The target, a GIY-YIG domain-containing protein from Vibrionaceae: MNKSELLSQFKAALLDRKNRVNFDDRLNHAPNEAGIYGVFSEDRLVYVGESGCVRKRMRDIGSTYNHTLRRTIGTEMFESLPDYQPASSKKKFPEKMENLLNEHFSNLEVSFVSIDFGRTETEEYLVENLEPRYNKKKRENSHNKLFKRDSQRVAFSLCVGFSV

The starting binder, a nanobody: EVQLLESGGGEVQPGGSLRLSCAASGFPIAPYPMSWYRQAPGKQREWVSVIDLIDTANYAESVKGRFTISRDNAKNTLYLQMSSLRAEDTAVYYCAKLKYSNFEPIVSYWGQGTLVTVKP

Here is the predicted structure of the unmutated complex.
Amino acid sequence: MNKSELLSQFKAALLDRKNRVNFDDRLNHAPNEAGIYGVFSEDRLVYVGESGCVRKRMRDIGSTYNHTLRRTIGTEMFESLPDYQPASSKKKFPEKMENLLNEHFSNLEVSFVSIDFGRTETEEYLVENLEPRYNKKKRENSHNKLFKRDSQRVAFSLCVGFSV
Amino acid sequence: EVQLLESGGGEVQPGGSLRLSCAASGFPIAPYPMSWYRQAPGKQREWVSVIDLIDTANYAESVKGRFTISRDNAKNTLYLQMSSLRAEDTAVYYCAKLKYSNFEPIVSYWGQGTLVTVKP
Repeated sequence: MNKSELLSQFKAALLDRKNRVNFDDRLNHAPNEAGIYGVFSEDRLVYVGESGCVRKRMRDIGSTYNHTLRRTIGTEMFESLPDYQPASSKKKFPEKMENLLNEHFSNLEVSFVSIDFGRTETEEYLVENLEPRYNKKKRENSHNKLFKRDSQRVAFSLCVGFSV
Repeated sequence: EVQLLESGGGEVQPGGSLRLSCAASGFPIAPYPMSWYRQAPGKQREWVSVIDLIDTANYAESVKGRFTISRDNAKNTLYLQMSSLRAEDTAVYYCAKLKYSNFEPIVSYWGQGTLVTVKP
């Protein structure tokens, strides 16, 4: 099978309804492997990510401290409110807003495809091809591609060798 | 934790049939490629069959037309239906969960194995 055909299969598998699980069940289903994940809102793919350890990433995505998608969605939901304060890796949204964010995430679904090397290229293909709402369309340059590939190698080692 | 537990092996006469089962726990099998391998005494482990990401089945040439891979997502179980068994099918059969690396499938987890013996 050539690479282009396999990328199409990864896309089809990520989008297949039979492969989706409710966000609240994500840790029961997330592989303890490197790979990609999709996040769905109202039956629409809204985000694609990659990780050297998908299960750890699914743990992180539930925390405003630990995942940019959660902060991005929260910013979109709350930035027009008078009590809004931006969140960061060191600061949550106000408690009422965190509770609303938890409720929002409980209505999301996720799916996974296990990929070691090549997951960054797969993520880039999917973002370019599907343009999910919360992924920024990336402008290619050599340094960014190289840095992501080095991160894949480090993250792969951590999931397989050290996360247990 | 991921576990794959095979069952259904045993002794069978040539031309007979067996159905192997692989009960998976710790993950749902539906979104993953799943495979059967076998290892005869004194030989290397060899690929038998795969059901891929899009539910397409593929078989080693030596078993085409005689073996059928399937899965039941509700039971979280992979199956291998073996028919027209021959002496050369005698082996320990292993269930495998796959992943991809460098755009090639590789095994991420192995089962414990179940012995199939085809007697003369």

The site included a target helix carrying L6, L7, F10 and A13, a strand and loop running from F112 to G118, and a more polar region around K18, N19, H29 and E33. Numbering is sequential along each chain, with no antibody scheme.

All structures and outcomes here were computed, and experiments might disagree. Each mutant was built on the best design so far, called the template, and compared with it.

The first mutation, L53I, changed a CDR2 leucine that lay against the target's F10 and A13. With it present, the binder's predicted hold loosened. Isoleucine reached the same two residues, but contacts shifted elsewhere, and the binder's Y100 lost a backbone hydrogen bond to target S114. The different branching may have nudged the pose in this template.

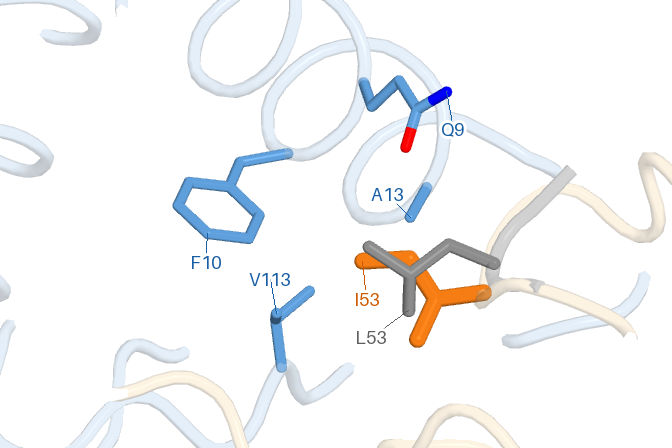
L53I beside target Q9, F10, A13 and V113, with the old side chain gray, the new one orange and target residues blue. Only one of the repeated predictions is pictured each time, with dashes for its possible hydrogen bonds; the text goes by what most predictions agree on, which may be fewer bonds.

K99H, N102L and S108R came together in CDR3. K99 had formed a salt bridge with target D116, N102 a backbone hydrogen bond with F117, and S108 a hydrogen bond with E33. Against the template, this mutant lost heavily on predicted affinity. It could not be placed reliably on the target, so the broken salt bridge was only one possible cause.

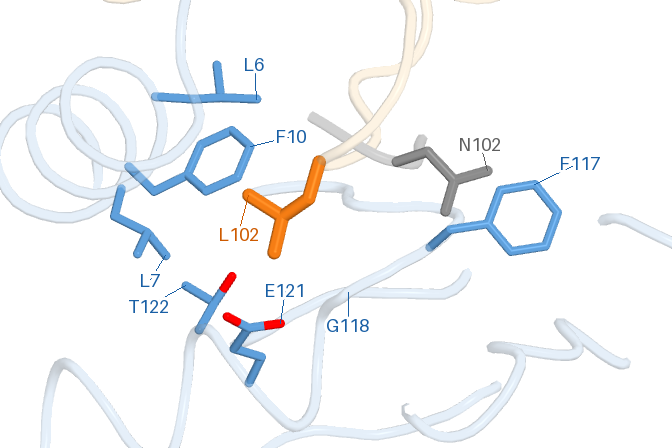
N102L near target L6, F10, F117, G118 and E121.

Next were G26K, D55N and K99D. G26 had grazed target N28 and R55, while D55 and K99 had paired with target K18 and D116. According to the model, the combination decreased binding. Neither K26 nor N55 found a lasting partner, and D99 sat near the target's negative E33. Trading salt bridges for repulsion probably hurt.

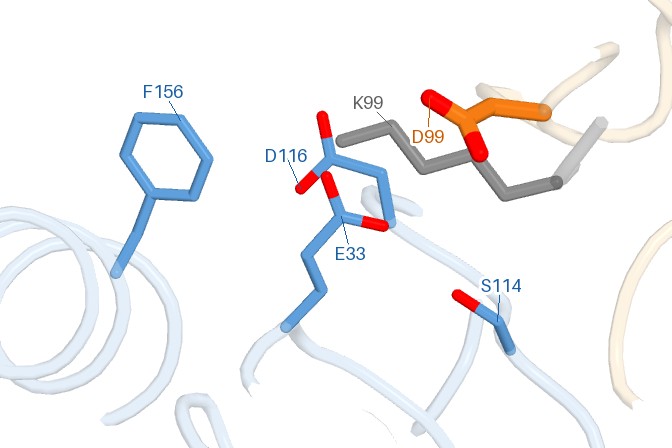
K99D with target E33, S114, D116 and F156.

A30G and Y32H altered CDR1, where A30 had brushed target N19 and Y32 had rested on target P31 while hydrogen-bonding to the backbone of H29. With both present, the predicted hold stayed about the same, and the template was kept. G30 and H32 made only glancing contacts, suggesting that the tyrosine's interactions were dispensable.

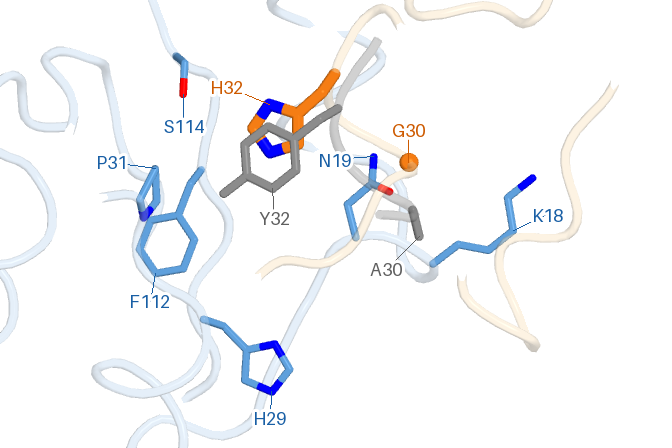
Y32H and A30G near target N19, H29, P31 and S114.

P28T, K97P and Y109N replaced a proline lying on target H29, a lysine salt-bridged to E33 and a tyrosine leaning on that same glutamate. The mutant trailed the template in predicted affinity. T28 still met H29, but P97 and N109 had no stable contacts. Weaker engagement of E33 was a plausible cause, as was the new proline's constraint on the backbone.

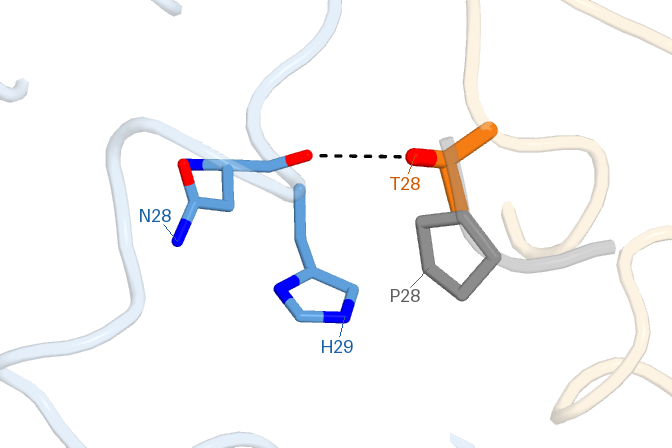
P28T beside target N28 and H29.

Y32S was then paired with L53I, changing the tyrosine on target H29 and P31 and the leucine on F10 and A13. In the model, binding increased, and this became the template. S32 made no lasting contact, while I53 touched target Q9 as well as F10 and A13. Since L53I alone had fared worse, Y32S made the difference, perhaps by leaving room for the isoleucine-bearing binder to settle.

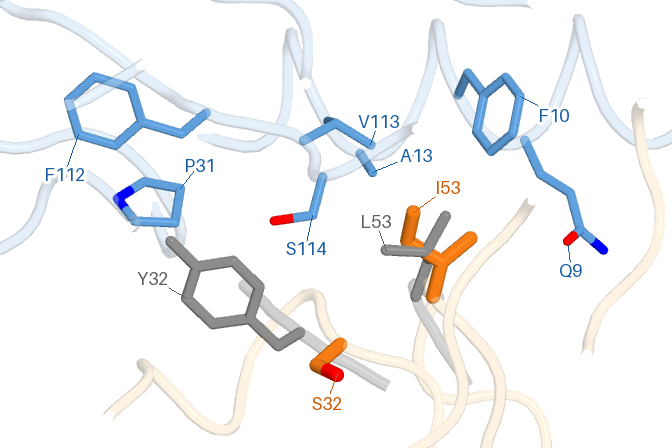
L53I and Y32S with target Q9, F10, A13, P31 and S114.

I53Q put a polar amide where isoleucine had covered target Q9, F10 and A13. With glutamine there, the computed grip weakened. Q53 hydrogen-bonded to Q9 and stayed on A13 but left F10. The new bond apparently did not repay the lost hydrophobic contact.

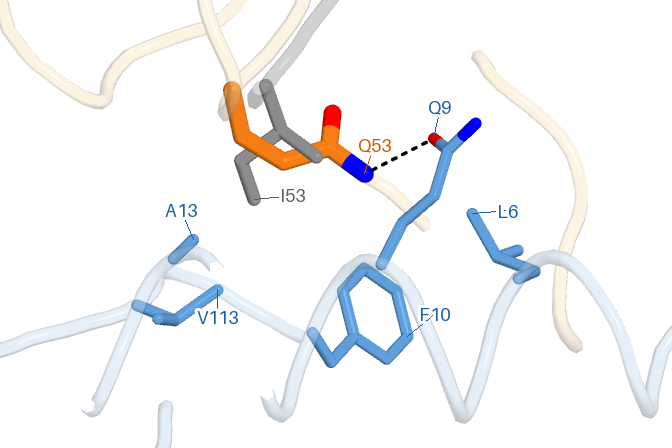
I53Q among target L6, Q9, F10, A13 and V113.

D52E and I54P changed two CDR2 residues at target Q9, which D52 had skimmed and I54 had pressed against. The pair lost to the template on predicted affinity. P54 stayed on Q9, E52 had no regular partner, and the binder's D55 lost its salt bridge to target K18, possibly because the loop changed shape.

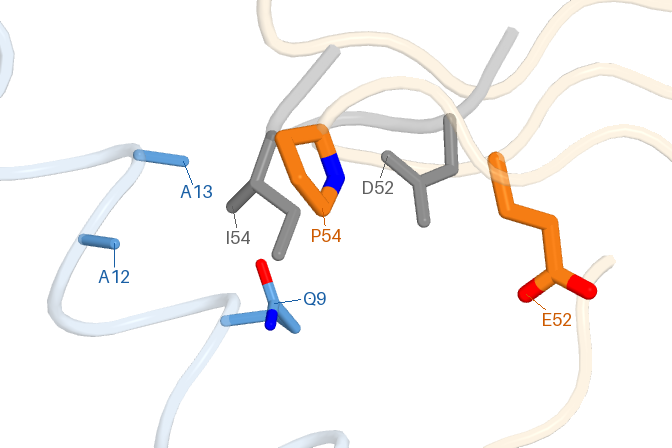
I54P and D52E beside target Q9, A12 and A13.

Y100R, N102D and E104D followed in CDR3. Y100 had lain on target L6 and F10, the backbones of Y100 and N102 had bonded to target D116 and F117, and E104 had just reached L6. The model showed a large drop in binding and gave no dependable pose. Placing charge against a hydrophobic surface was a likely problem, though no single mutation could be blamed.

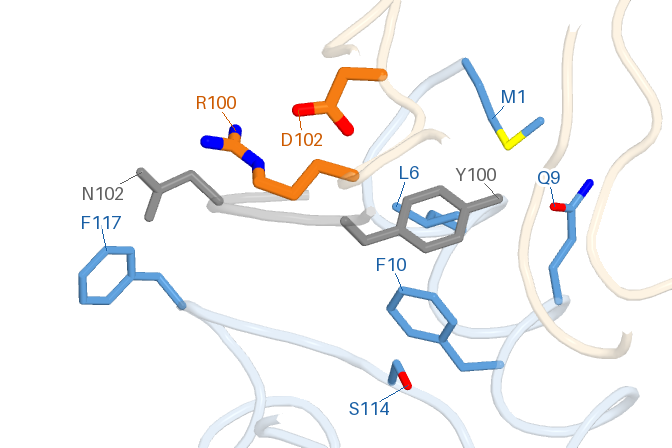
Y100R and N102D laid onto the template's pose, near target L6, F10, S114 and F117.

S32H changed a serine that had no consistent contact with the target. With histidine present, the predicted hold tightened, and the mutation joined the template. H32 rested on target P31, while the binder's I53 gained contact with V113, and its K99 with S114 and D116. A ring smaller than tyrosine's may have filled the space without crowding it.

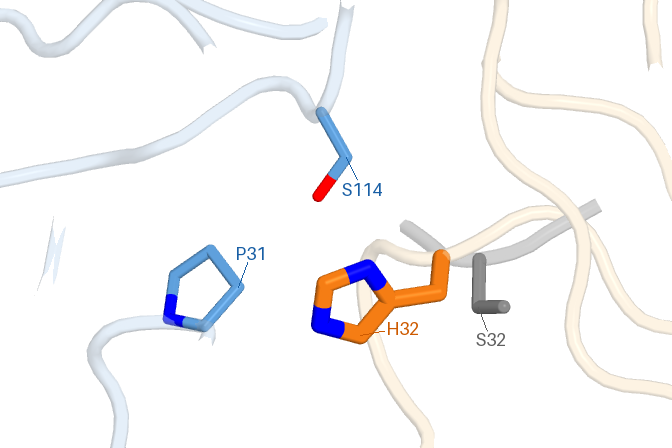
S32H next to target P31 and S114.

Y100F and F103T altered two CDR3 aromatics. Y100 had covered target L6 and F10, and F103 had nestled among K3, L6, L7, F10, G118 and E121. This mutant fell far behind the template in predicted affinity, and its position on the target was uncertain. Losing the ring at 103 seemed more drastic than losing the hydroxyl at 100, but the two were not tested separately.

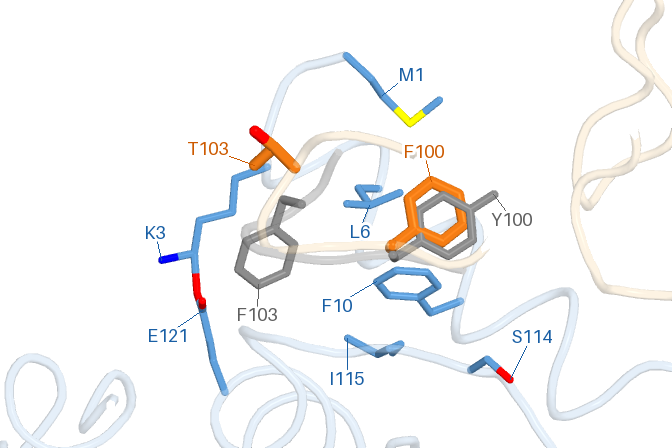
Y100F and F103T with target K3, L6, F10, S114 and E121.

S101V replaced a serine in light contact with target D116 and F117. According to the model, binding decreased sharply. Valine lay against D116, but the binder's K99 lost its packing on S114 and D116, and Y100 lost its backbone bond to S114. A branched side chain was probably too bulky where the two backbones ran close together.

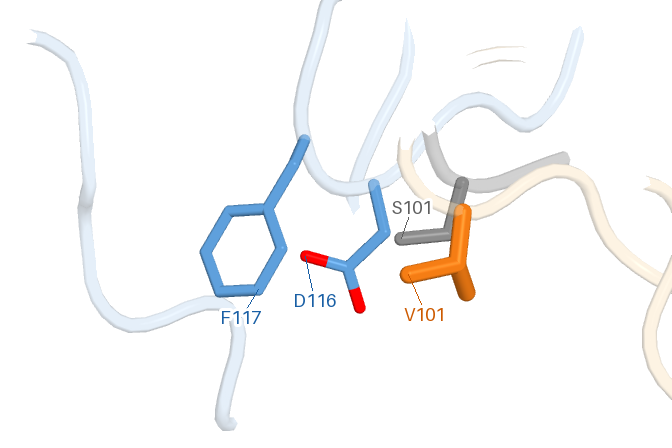
S101V beside target D116 and F117.

P28N and I54P changed the residues resting on target H29 and Q9, respectively. With both in place, the predicted hold loosened greatly. The new asparagine kept H29 and bonded to the backbone of target N28, while P54 moved onto A12, A13 and D16. Elsewhere, packing on target V113 and D116 and a hydrogen bond to E33 disappeared, suggesting that local gains had cost the wider fit.

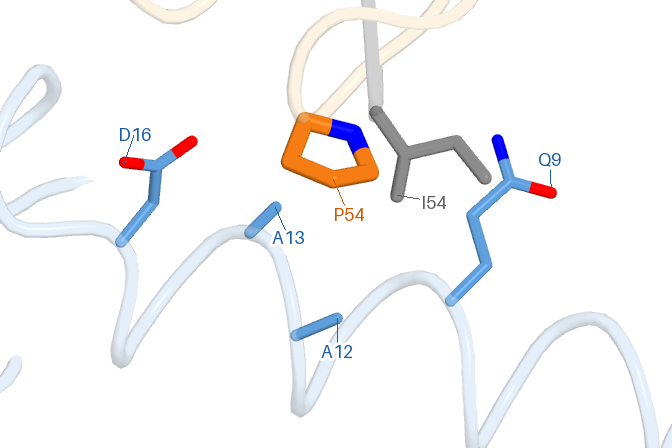
I54P with target Q9, A12, A13 and D16.

F103E swapped the ring seated among target L6, L7, F10 and their neighbors for an acid. Against the template, it lost by a wide margin on computed affinity. No trustworthy pose emerged, but burying a carboxylate among hydrophobic residues, close to target E121, would be expected to be costly.

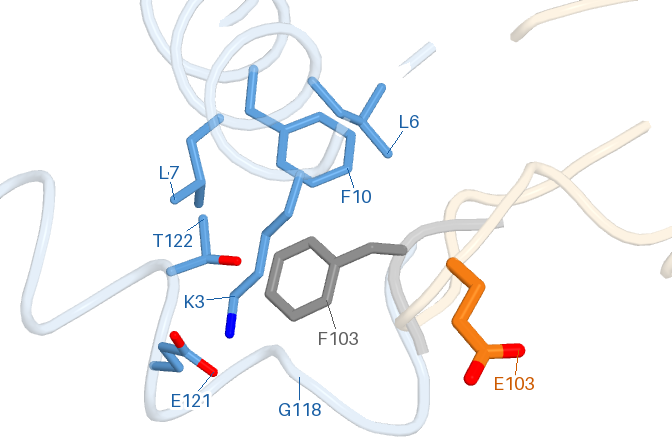
F103E laid onto the template's pose, among target K3, L6, L7, F10 and E121.

Y109A trimmed a tyrosine that by now only grazed target E33. Modelled binding decreased. A109 had no stable contact, and the binder's H32 left target P31 to hydrogen-bond with E33 and S114, while its K99 and Y100 lost contacts with S114. The tyrosine may have helped position the loops.

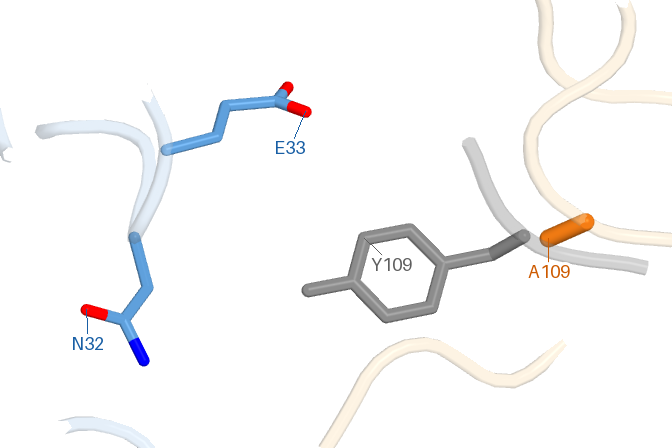
Y109A near target N32 and E33.

A30Q, N102S and I106V arrived together. A30 had lacked a steady partner, N102 had bonded through its backbone to target F117, and I106 had brushed D116. With these mutations, the predicted grip strengthened, and all three entered the template. Q30 hydrogen-bonded to target N19, S102 kept the backbone bond, and V106 made no lasting contact. The N19 bond was an appealing explanation, but its effect was not isolated.

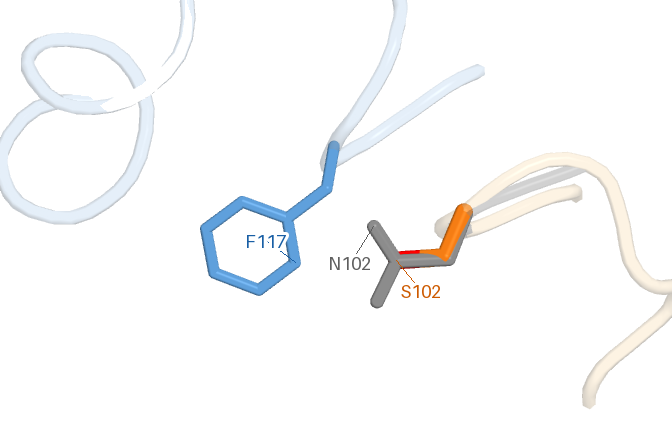
N102S beside target F117.

Q30H and F103D replaced the glutamine bonded to target N19 and the ring lodged against L6, L7 and F10. The mutant came out far below the template in predicted affinity, with no reliable placement. An acid at 103 was the likely cause, given F103E, although Q30H could have contributed.

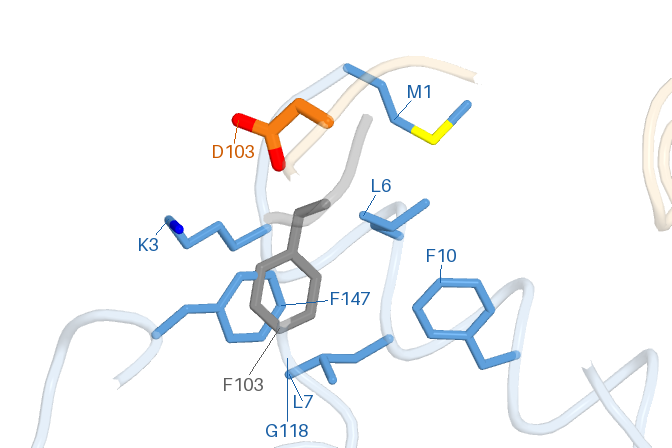
F103D among target K3, L6, L7, F10 and G118.

The best design overall carried A30Q, Y32H, L53I, N102S and I106V, and was predicted to bind far better than the start, with a confidently modelled interface.

Its sequence: EVQLLESGGGEVQPGGSLRLSCAASGFPIQPHPMSWYRQAPGKQREWVSVIDIIDTANYAESVKGRFTISRDNAKNTLYLQMSSLRAEDTAVYYCAKLKYSSFEPVVSYWGQGTLVTVKP

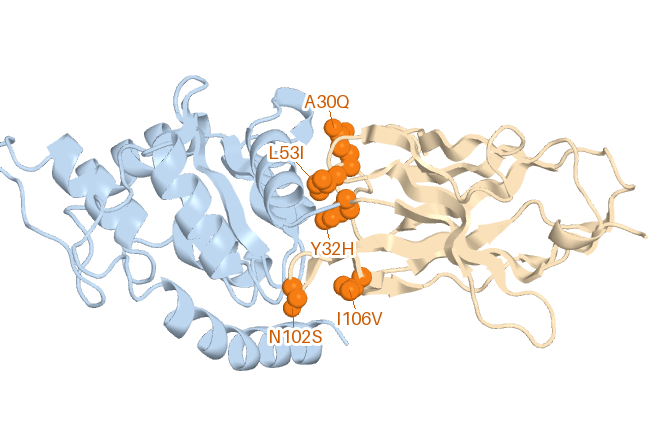
The final complex, with the target pale blue, the binder pale orange and side chains that differ from the start as orange spheres.

For this target, the predictions favored a binder anchored by CDR3 aromatics: F103 on the hydrophobic patch around target L6, L7 and F10, with Y100 alongside. They also favored backbone pairing of binder residues 100 and 102 with target S114, D116 and F117, and a small serine between them at 101. Around that core, the best design kept complementary charges, with its D55, K97 and K99 facing target K18, E33 and D116. It also placed hydrophobic residues at 53 and 54 against the target helix, histidine at 32 on target P31, and glutamine at 30 within reach of N19.

The clearest things to avoid were an acid at 103, valine at 101, glutamine at 53 and alanine at 109. Combinations that put proline at 54 or 97, or removed the lysine at 99, were also disfavored. Isoleucine at 53 did well only once the tyrosine at 32 was gone, so the predictions favored choosing those two positions together.